Q: The target is a glycosyltransferase family 2 protein from Providencia, and the binder is an 88-residue miniprotein. What are the sequences, and where do the results come from?

Target sequence: MSSFKVSVIVPVYNAENYIESALSSLLMQSLDDIEIIIINDGSTDNSLSLIKKLLDRNVNGKKHITLISRENKGVAATRNQGLKIAQGDYIIHFDSDDWVDKNWLKILYEKAIEDNSDIVICDYYSVYNKKKFIHNNKFIPPY

Starting binder sequence: MARDLEPGVLFKNLNVEDVEIKDGYLYLYFRDKPKEVPLWFPPRDEDLSSKPPKDVVIEREDDPDDENVRSYRLEVDGKKFKILVISI

Modelled complex:
Amino acid sequence: MSSFKVSVIVPVYNAENYIESALSSLLMQSLDDIEIIIINDGSTDNSLSLIKKLLDRNVNGKKHITLISRENKGVAATRNQGLKIAQGDYIIHFDSDDWVDKNWLKILYEKAIEDNSDIVICDYYSVYNKKKFIHNNKFIPPY
Amino acid sequence: MARDLEPGVLFKNLNVEDVEIKDGYLYLYFRDKPKEVPLWFPPRDEDLSSKPPKDVVIEREDDPDDENVRSYRLEVDGKKFKILVISI
């Protein structure tokens, strides 16, 4: 089925101020057997050159990296392209302006396996019958 | 240098084609369906039905020992999925 536990899809468009921190945090992930699929969606700033410089400086062999660069087609088309080539058991989309803890993927993946879950959502939690408000609550089921 | 927890969705490659969270709704897209049948929840202010979309069964299961964990069992067209919501 898969040689990777997780495929991380990273669409990039004009992210020169964020992309180095974002990619560095992915390269430092403690989870083994991940692939990182970086798709430069026609950036007009220094994003592509920063990506290439970071990848050249990393003595890799620890993470499998795919870099694709092509004309801008928008984030939806870019995510779909990543989905088509992803070979991991699990997939996660990663925004080029995010930065994550080194154990982020390990925690998500291990929870998914431990619980035998098809989908794991990492969110600030809302208790349905007793309201706890955490900022950026993204998923609240109707019941 | 750690940031606040960011929402993220890890999903199993074989069971769904894509997952997206948009404006408080969860959208699931399946590989083996001829049409997109996103699982979504109406905004809380606009939920006139108070029920999941037709052909979708959702059951919630709280973890009594961990308030940071909630799971849902979802059935769409006879296929069963498990969704885990965590704060980390």
């Amino acid at each position: 089925m898969s040689s990777f536990k997780v495929s991380v899809i990273v669409p990039v468009y004009n992210a020169e101020n964020y992309i180095e921190s974002a990619l560095s945090s992915l390269l430092m992930q403690s989870l083994d057997d991940i692939e990182i699929i970086i798709i430069n969606d026609g950036s007009t700033d220094n994003s592509l050159s920063l990506i290439k410089k970071l990848l050249d400086r990393n003595v890799n062999g620890k993470k499998h990296i795919t870099l694709i660069s092509r004309e801008n087609k928008g984030v939806a088309a870019t995510r779909n392209q990543g989905l088509k080539i992803a070979q991991g058991d699990y997939i996660i989309h990663f925004d080029s302006d995010d930065w994550v803890d080194k154990n982020w993927l390990k925690i998500l993946y291990e929870k998914a396996i431990e619980d035998n879950s098809d989908i794991v959502i990492c969110d600030y939690y809302s208790v349905y019958n007793k309201k706890k408000f955490i900022h950026n609550n993204k998923f609240i089921p109707p019941y | 240098m750690a940031r606040d927890l960011e929402p993220g969705v890890l999903f199993k490659n074989l069971n769904v084609e894509d997952v997206e969270i948009k404006d408080g709704y969860l959208y699931l897209y399946f590989r083996d369906k001829p049409k997109e049948v996103p699982l979504w929840f109406p905004p809380r202010d606009e939920d006139l039905s108070s029920k999941p979309p037709k052909d979708v069964v959702i059951e919630r299961e709280d973890d009594p020992d961990d308030e940071n964990v909630r799971s849902y069992r979802l059935e769409v067209d006879g296929k069963k999925f498990k969704i885990l919501v965590i704060s980390i």

A: Everything here is computed: the structures are models, and each binding change is a structure prediction model's judgment of the interface, with no lab measurement behind it.

Q: Start with E59F. Glu59 sits on the binder's strand 5 and has no steady contact with the target. Would the E59F variant be a stronger or a weaker candidate for binding the target?

A: Neither; it is predicted to be about equivalent, so the parent sequence stays as it was. Phe59 finds no steady target contact either. Probably the position is simply too remote for its side chain to matter much.

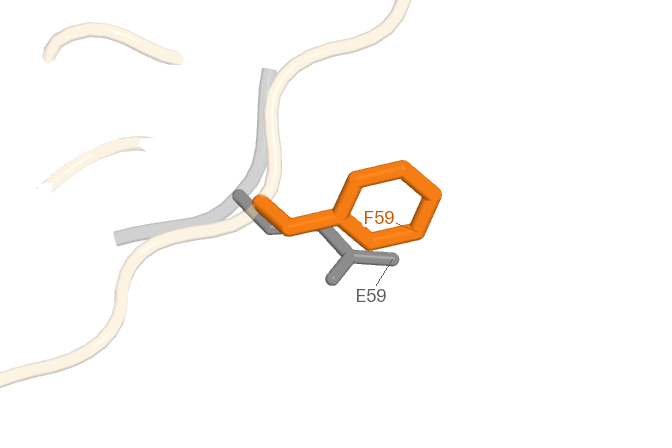
Close-up of E59F, with the old side chain gray and the new one orange; no target residue is close enough to be drawn. The close-ups each come from a single predicted structure, whose polar contacts are dashed; only those that persist from model to model count as bonds in the text.

Q: Next, F81Y. Phe81, on the binder's strand 7, lies against the target's Asp118. What is the expected binding outcome?

A: Probably improved binding, by a clear step, so F81Y is carried forward. Tyr81 still lies against Asp118. Elsewhere, the binder's Phe11 now reaches the target's His93, Val16 reaches Ile119, and Ser87 hydrogen-bonds to Asp123. A likely reason is that tyrosine keeps the aromatic ring but adds a polar hydroxyl, which suits an acidic neighbor better.

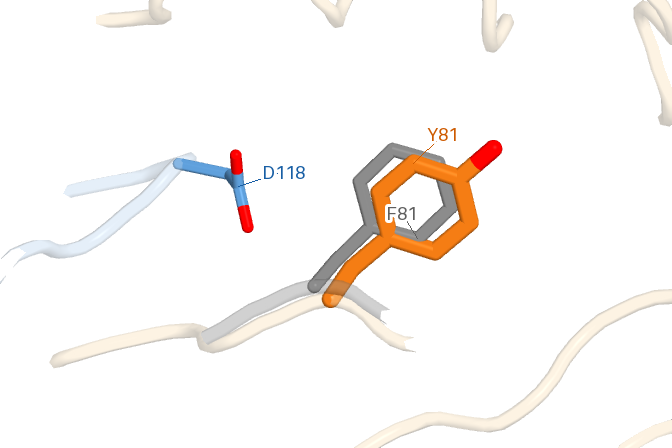
Close-up of F81Y beside the target's Asp118.

Q: Now L10F. Leu10 is in the middle of the binder's strand 1, touching the target's Val6, Tyr90, Ile92 and Leu108, while its backbone pairs with Val120. Does L10F make this binder stickier to the target?

A: No, less sticky, and the predicted drop is large. The parent sequence keeps Leu10. Phe10 holds the backbone pairing and all the old contacts, and adds Tyr109, Ala112 and Val120. More contact is not better here; perhaps the larger ring crowds a space that leucine already fills. The binder's Asn15 also loses its hydrogen bond to Asp118.

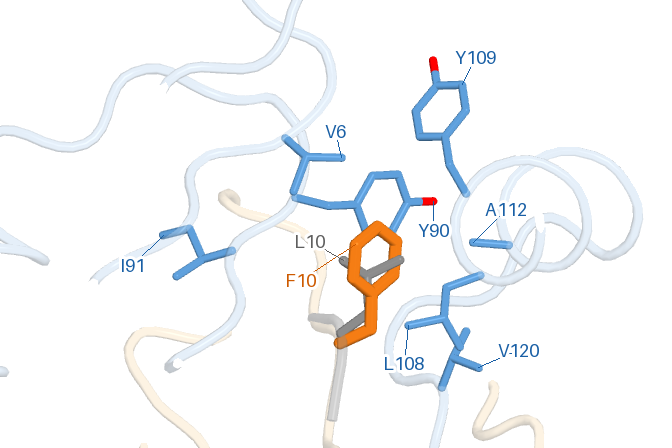
Close-up of L10F with the target's Val6, Tyr90, Ile91, Leu108, Tyr109, Ala112 and Val120.

Q: Take R3W + V9I together. Arg3, in the binder's first loop, hydrogen-bonds through its side chain to the backbone of the target's Asp97. Val9, on strand 1, rests on the target's Ile121. Does the pair give this binder better affinity for the target than the parent sequence has?

A: Yes, better predicted affinity, by a clear step. Both swaps are carried forward, alongside F81Y. Trp3 gives up the hydrogen bond and only grazes the target's Tyr124 and Tyr128. Ile9 stays on Ile121, where the binder's Pro7 joins it. The gain may come from extra greasy surface beside greasy and aromatic target residues, but the swaps came together, so neither can claim the credit.

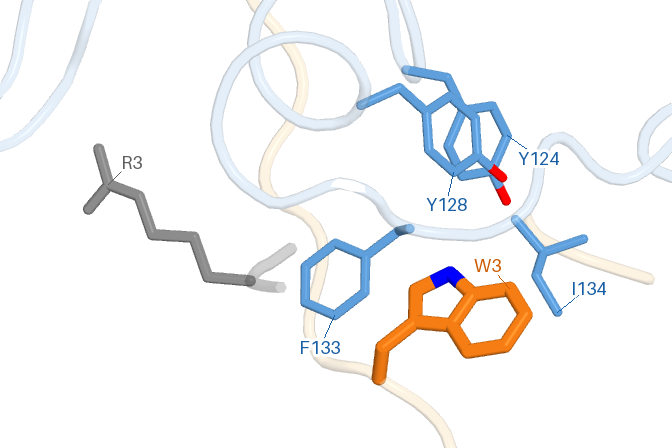
Close-up of R3W with the target's Tyr124, Tyr128, Phe133 and Ile134.

Q: Then D4H + E20R. Asp4 is in the first loop and Glu20 on strand 2 of the binder; neither has a steady target contact. Would this design hurt how the binder sticks to the target?

A: Yes, it's predicted to hurt, and badly, so neither swap is kept. His4 makes only slight contact with the target's Tyr125 and Ser126. Arg20 ends up near the target's Arg79, and two positive charges repel, which may be part of the cost. The whole binder also settles differently, and Pro7 leaves Ile121. The pair doesn't show which swap matters more.

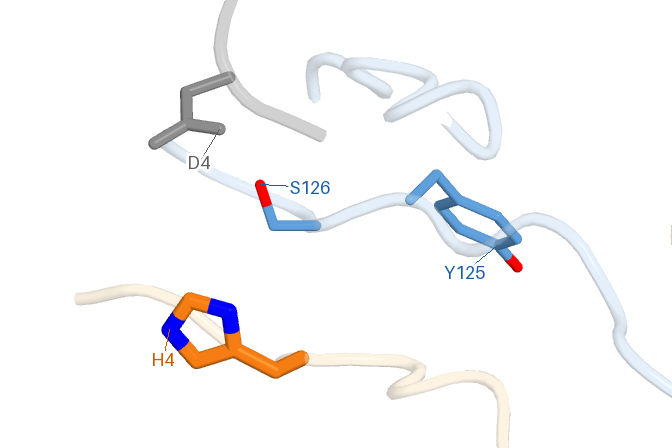
Close-up of D4H with the target's Tyr125 and Ser126.

Q: Try D4H + L10F. Asp4 still has no steady contact, and Leu10 still touches the target's Val6, Tyr90, Ile92 and Leu108. Would this variant be a stronger or a weaker candidate for binding the target?

A: Weaker, it seems, by a wide margin, and the parent sequence is unchanged. His4 grazes the target's Tyr124. Phe10 again reaches Tyr109, Ala112 and Val120 as well as the old neighbors, yet the binder's Leu5 loses Tyr124 and Pro7 loses Ile121. Crowding by Phe10 is a plausible cause, given the earlier L10F result, but this design cannot clear D4H.

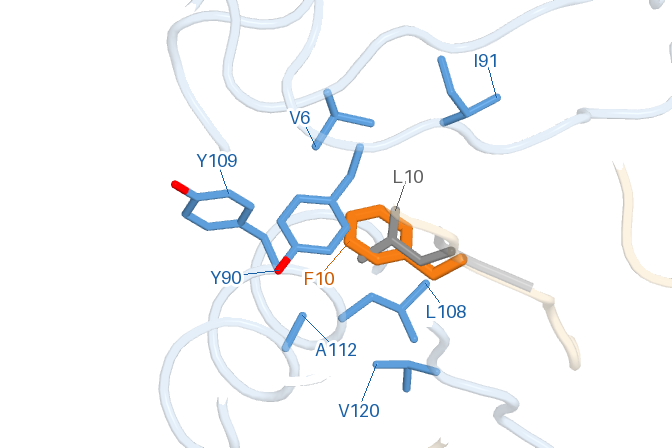
Close-up of L10F, from the design that also carries D4H, with the target's Val6, Tyr90, Ile91, Leu108, Tyr109, Ala112 and Val120.

Q: Move to strand 7 with L84K. Leu84 touches the target's Lys111, Asp115 and Val120, and its backbone pairs with Ile119 and Ile121. What is the expected binding outcome?

A: Probably diminished binding, clearly though not drastically, so Leu84 stays. Lys84 keeps the backbone pairing and gains salt bridges with the target's Glu114 and Asp115, plus a hydrogen bond to the backbone of Lys111. Those gains don't seem to pay. One possible reason is that the new positive charge sits beside Lys111, which is also positive.

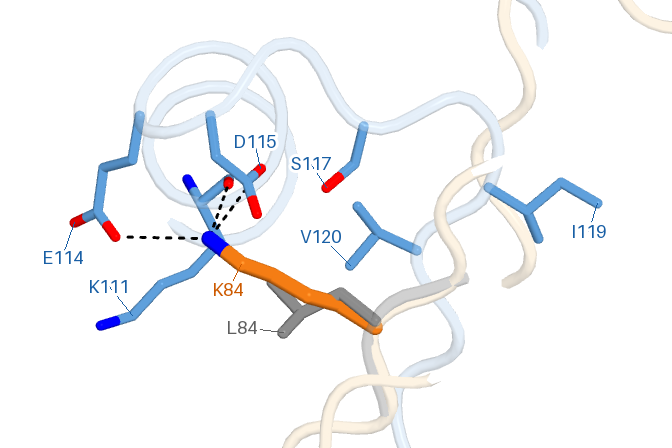
Close-up of L84K with the target's Lys111, Glu114, Asp115, Ser117, Ile119 and Val120.

Q: Back on strand 1, F11K. Phe11 lies against the target's Leu83, Ile91 and His93, and its backbone pairs with Ile91. Does F11K make this binder stickier to the target?

A: No, far less sticky, according to the prediction. Phe11 stays. Lys11 keeps the pairing and some contact with Ile91 but loses Leu83 and His93. A charged chain is probably a poor replacement for a greasy ring here. The binder also shifts, and its Leu5 and Pro7 lose their contacts with Tyr124 and Ile121.

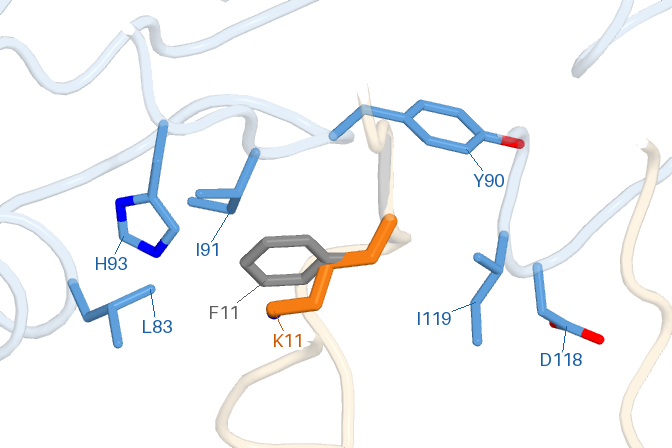
Close-up of F11K with the target's Leu83, Tyr90, Ile91, His93, Asp118 and Ile119.

Q: What about F11N, at the same position and with the same starting contacts? Does it give this binder better affinity for the target than the parent sequence has?

A: No, much poorer affinity is predicted, and the parent sequence stands. Asn11 leaves Leu83, Ile91 and His93 altogether, and instead touches the target's Tyr90 and Asp118, with its backbone now paired to Asp118. Asparagine is small and polar, so it likely cannot replace the greasy contact phenylalanine made.

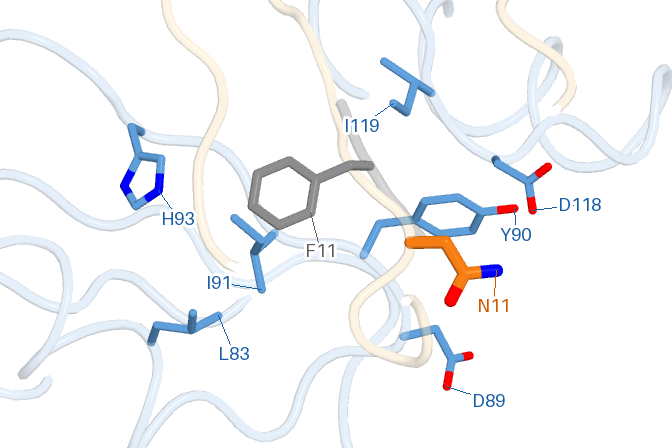
Close-up of F11N with the target's Leu83, Asp89, Tyr90, Ile91, His93, Asp118 and Ile119.

Q: Consider L10F alone again, now that the parent sequence carries Trp3 and Ile9. Leu10's contacts are the same as before. Would L10F hurt how this binder sticks to the target?

A: Yes, it's predicted to hurt, again by a wide margin, and Leu10 remains. Phe10 makes the same broader set of contacts as before. The binder's Lys12 even gains a salt bridge with the target's Asp118, but Leu5 and Pro7 let go of Tyr124 and Ile121. Too much bulk at position 10 remains the likeliest reading, and the altered background doesn't relieve it.

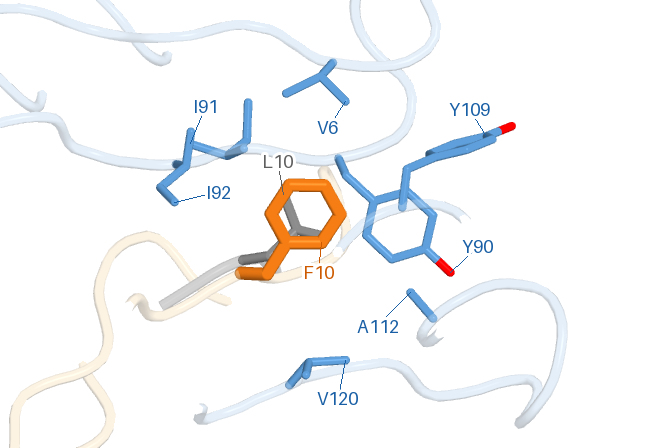
Close-up of L10F with the target's Val6, Tyr90, Ile91, Ile92, Tyr109, Ala112 and Val120.

Q: Pair F11K + K22R. Phe11 touches the target's Leu83, Ile91 and His93; Lys22, on the binder's strand 2, has no steady target contact. Would this variant be a stronger or a weaker candidate for binding the target?

A: Weaker, it seems, and by a lot; neither swap is kept. Lys11 now sits by the target's Tyr90 and Asp118, while Arg22 still touches nothing steadily. F11K alone was already predicted to be very costly, probably through the lost greasy contact. K22R doesn't rescue it, and its own effect can't be read from this pair.

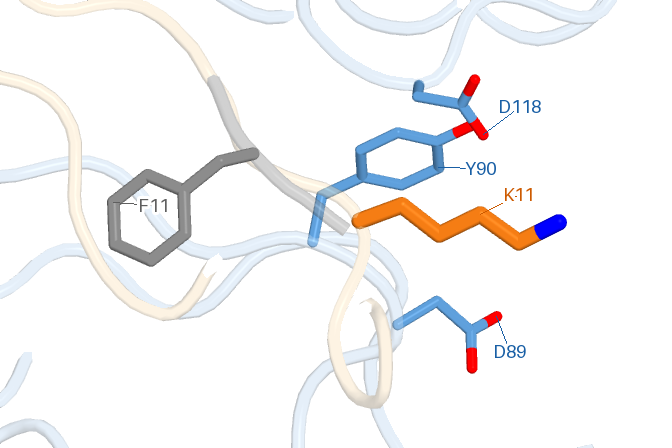
Close-up of F11K, from the design that also carries K22R, with the target's Asp89, Tyr90 and Asp118.

Q: One position along is K12W. Lys12, on strand 1, touches the target's Tyr90 and Asp118, and its backbone pairs with Asp118. What is the expected binding outcome?

A: Probably diminished binding, by a large amount, so Lys12 stays. Trp12 abandons those contacts for the target's Asp98 and Trp104, and the binder shifts, with Leu5 and Pro7 losing their places. Lysine's positive charge suits acidic Asp118; a bulky neutral ring offers no such match, which may explain part of the loss.

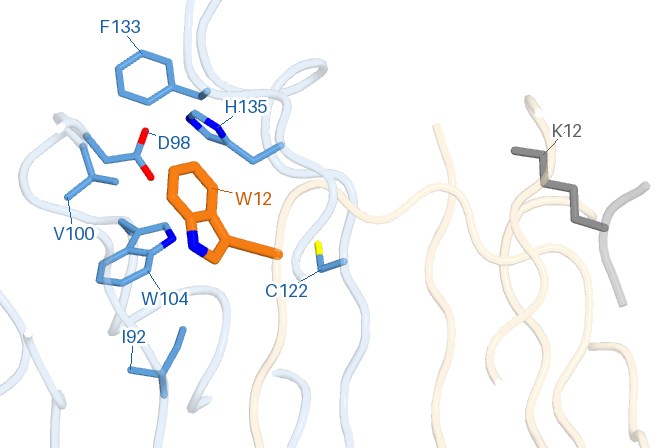
Close-up of K12W with the target's Ile92, Asp98, Val100, Trp104, Cys122, Phe133 and His135.

Q: On strand 2, V19F. Val19 makes only marginal contact with the target's His93 and Ile119. Does V19F make this binder stickier to the target?

A: No, far less sticky in the prediction, and Val19 is retained. Phe19 does settle against His93, but the neighboring Asp18 loses both its contact with the target's Leu83 and its hydrogen bond to His93. The larger side chain may be displacing a better-placed neighbor.

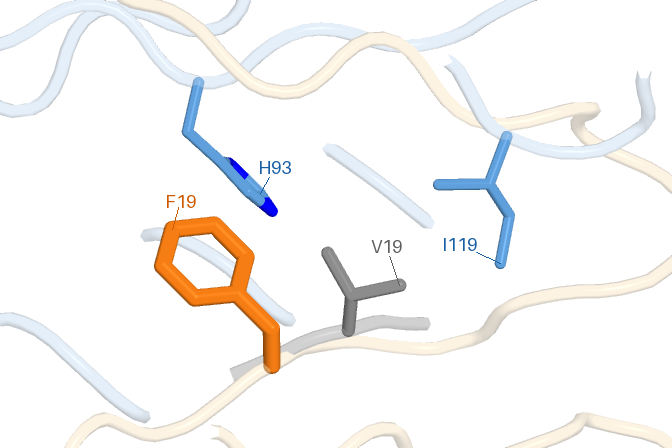
Close-up of V19F with the target's His93 and Ile119.

Q: Combine L10F + L84K. Leu10 touches the target's Val6, Tyr90, Ile92 and Leu108; Leu84 touches Lys111, Asp115 and Val120. Does the pair give this binder better affinity for the target than the parent sequence has?

A: No, much poorer predicted affinity, so both leucines stay. Phe10 gains its usual extra neighbors, and Lys84 again bridges to the target's Glu114 and Asp115. The binder's Asp66 even forms a salt bridge with Lys111. Each swap was unfavorable alone, and the likely problems, bulk at 10 and charge at 84, don't appear to cancel.

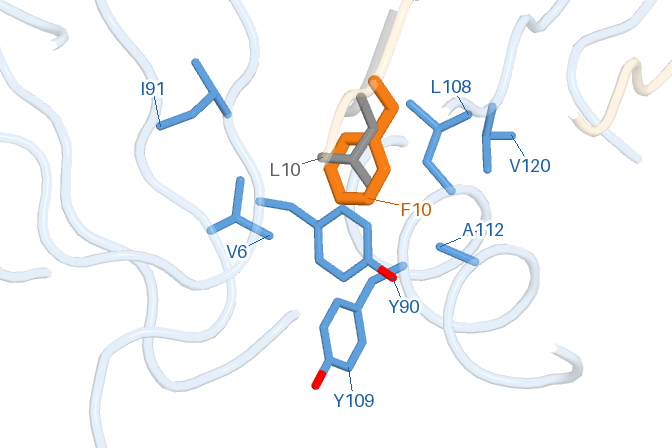
Close-up of L10F, from the design that also carries L84K, with the target's Val6, Tyr90, Ile91, Leu108, Tyr109, Ala112 and Val120.

Q: Now the neighbors L10F + F11K. Leu10 and Phe11 have the same contacts as before. Would this design hurt how the binder sticks to the target?

A: Yes, it's predicted to hurt severely, and the parent sequence holds. Phe10 now contacts the target's Ile91 and His93, much as Phe11 did, while Lys11 forms a salt bridge with Asp118. Moving the aromatic ring over by one residue is evidently no substitute: the binder shifts, and Gly8 loses its backbone pairing with Cys122, a likely part of the cost.

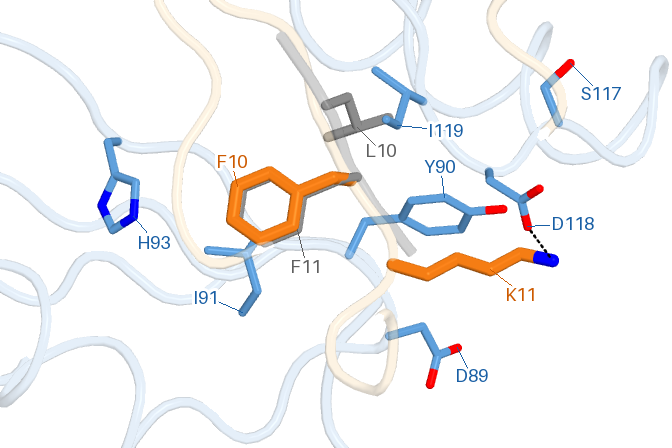
Close-up of L10F + F11K with the target's Asp89, Tyr90, Ile91, His93, Ser117, Asp118 and Ile119.

Q: Try L10Y + P43I. Leu10 has its usual greasy neighbors, and Pro43, in a binder loop, has no steady target contact. Would this variant be a stronger or a weaker candidate for binding the target?

A: Weaker, it seems, by a wide margin; neither swap is carried on. The model doesn't settle on a trustworthy placement, so there are no new contacts to interpret and nothing to separate the two swaps. Tyrosine's size and polarity could be a poor fit at position 10, but that is only a guess.

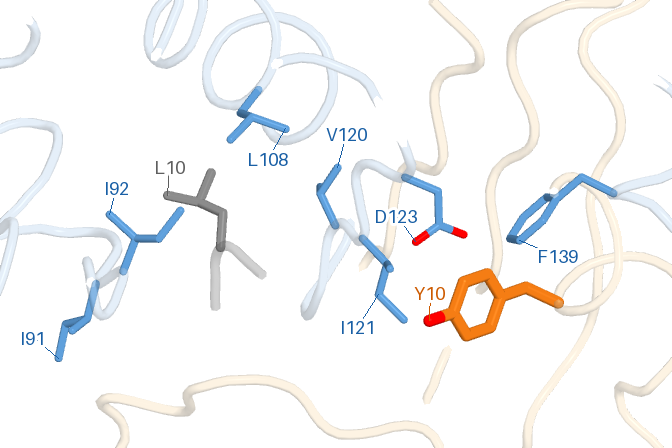
Close-up of L10Y, laid onto the earlier design's pose, with the target's Ile91, Ile92, Leu108, Val120, Ile121, Asp123 and Phe139.

Q: And G8S? Gly8, on strand 1, pairs through its backbone with the target's Cys122. What is the expected binding outcome?

A: Probably diminished binding, a plain loss rather than a collapse, so Gly8 stays. Ser8 keeps the pairing and adds both contact and a hydrogen bond with the target's Trp104. But the binder shifts, Ile86 leaves Val120, and Ile88 leaves Ile107 and Cys122. Even a small added side chain may be too much here.

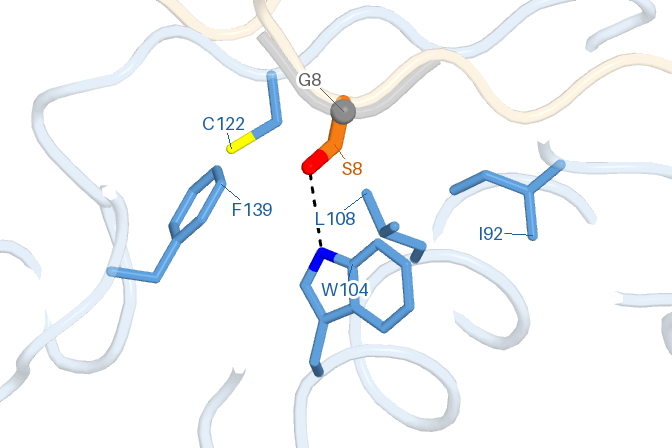
Close-up of G8S with the target's Ile92, Trp104, Leu108, Cys122 and Phe139.

Q: Which design ends up best?

A: The parent sequence carrying R3W, V9I and F81Y. It is predicted to be far better than the starting design.

Best binder sequence: MAWDLEPGILFKNLNVEDVEIKDGYLYLYFRDKPKEVPLWFPPRDEDLSSKPPKDVVIEREDDPDDENVRSYRLEVDGKKYKILVISI

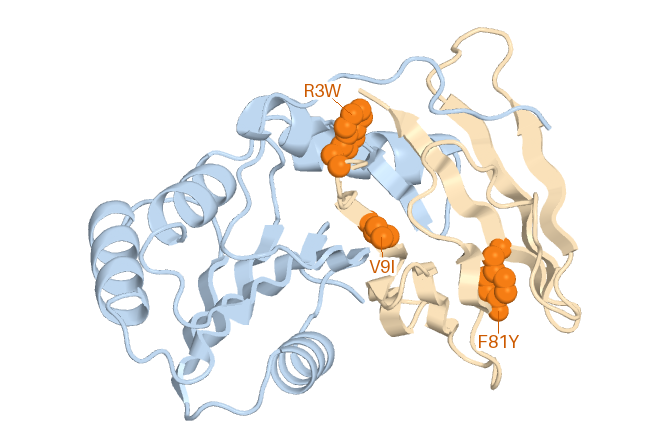
The whole final complex, target pale blue and binder pale orange, with the side chains that differ from the start as orange spheres.

Q: So what does this target want from a binder?

A: The predictions favor two binder strands that pair with the target's backbone: strand 1, around residues 8 to 12, and strand 7, around 82 to 86. Position 10 wants leucine, greasy but no larger; phenylalanine loses every time it appears, and tyrosine loses in a pair. Position 11 wants a greasy aromatic ring against the target's Leu83, Ile91 and His93, not lysine or asparagine. Position 12 favors lysine near Asp118 over tryptophan, position 8 favors bare glycine over serine, and position 19 favors valine over phenylalanine.

On strand 7, position 84 favors leucine over lysine, despite the acidic residues nearby, while position 81 favors tyrosine over phenylalanine beside Asp118. Tryptophan at 3 and isoleucine at 9 look good together, with their separate shares unknown. D4H and E20R appear only in losing pairs, so they are suspects, not proven faults.

The broader caution is that new contacts, even salt bridges, don't guarantee a better prediction. What the predictions favor is keeping the well-fitted greasy core and the strand pairing undisturbed, and avoiding added bulk or charge inside it.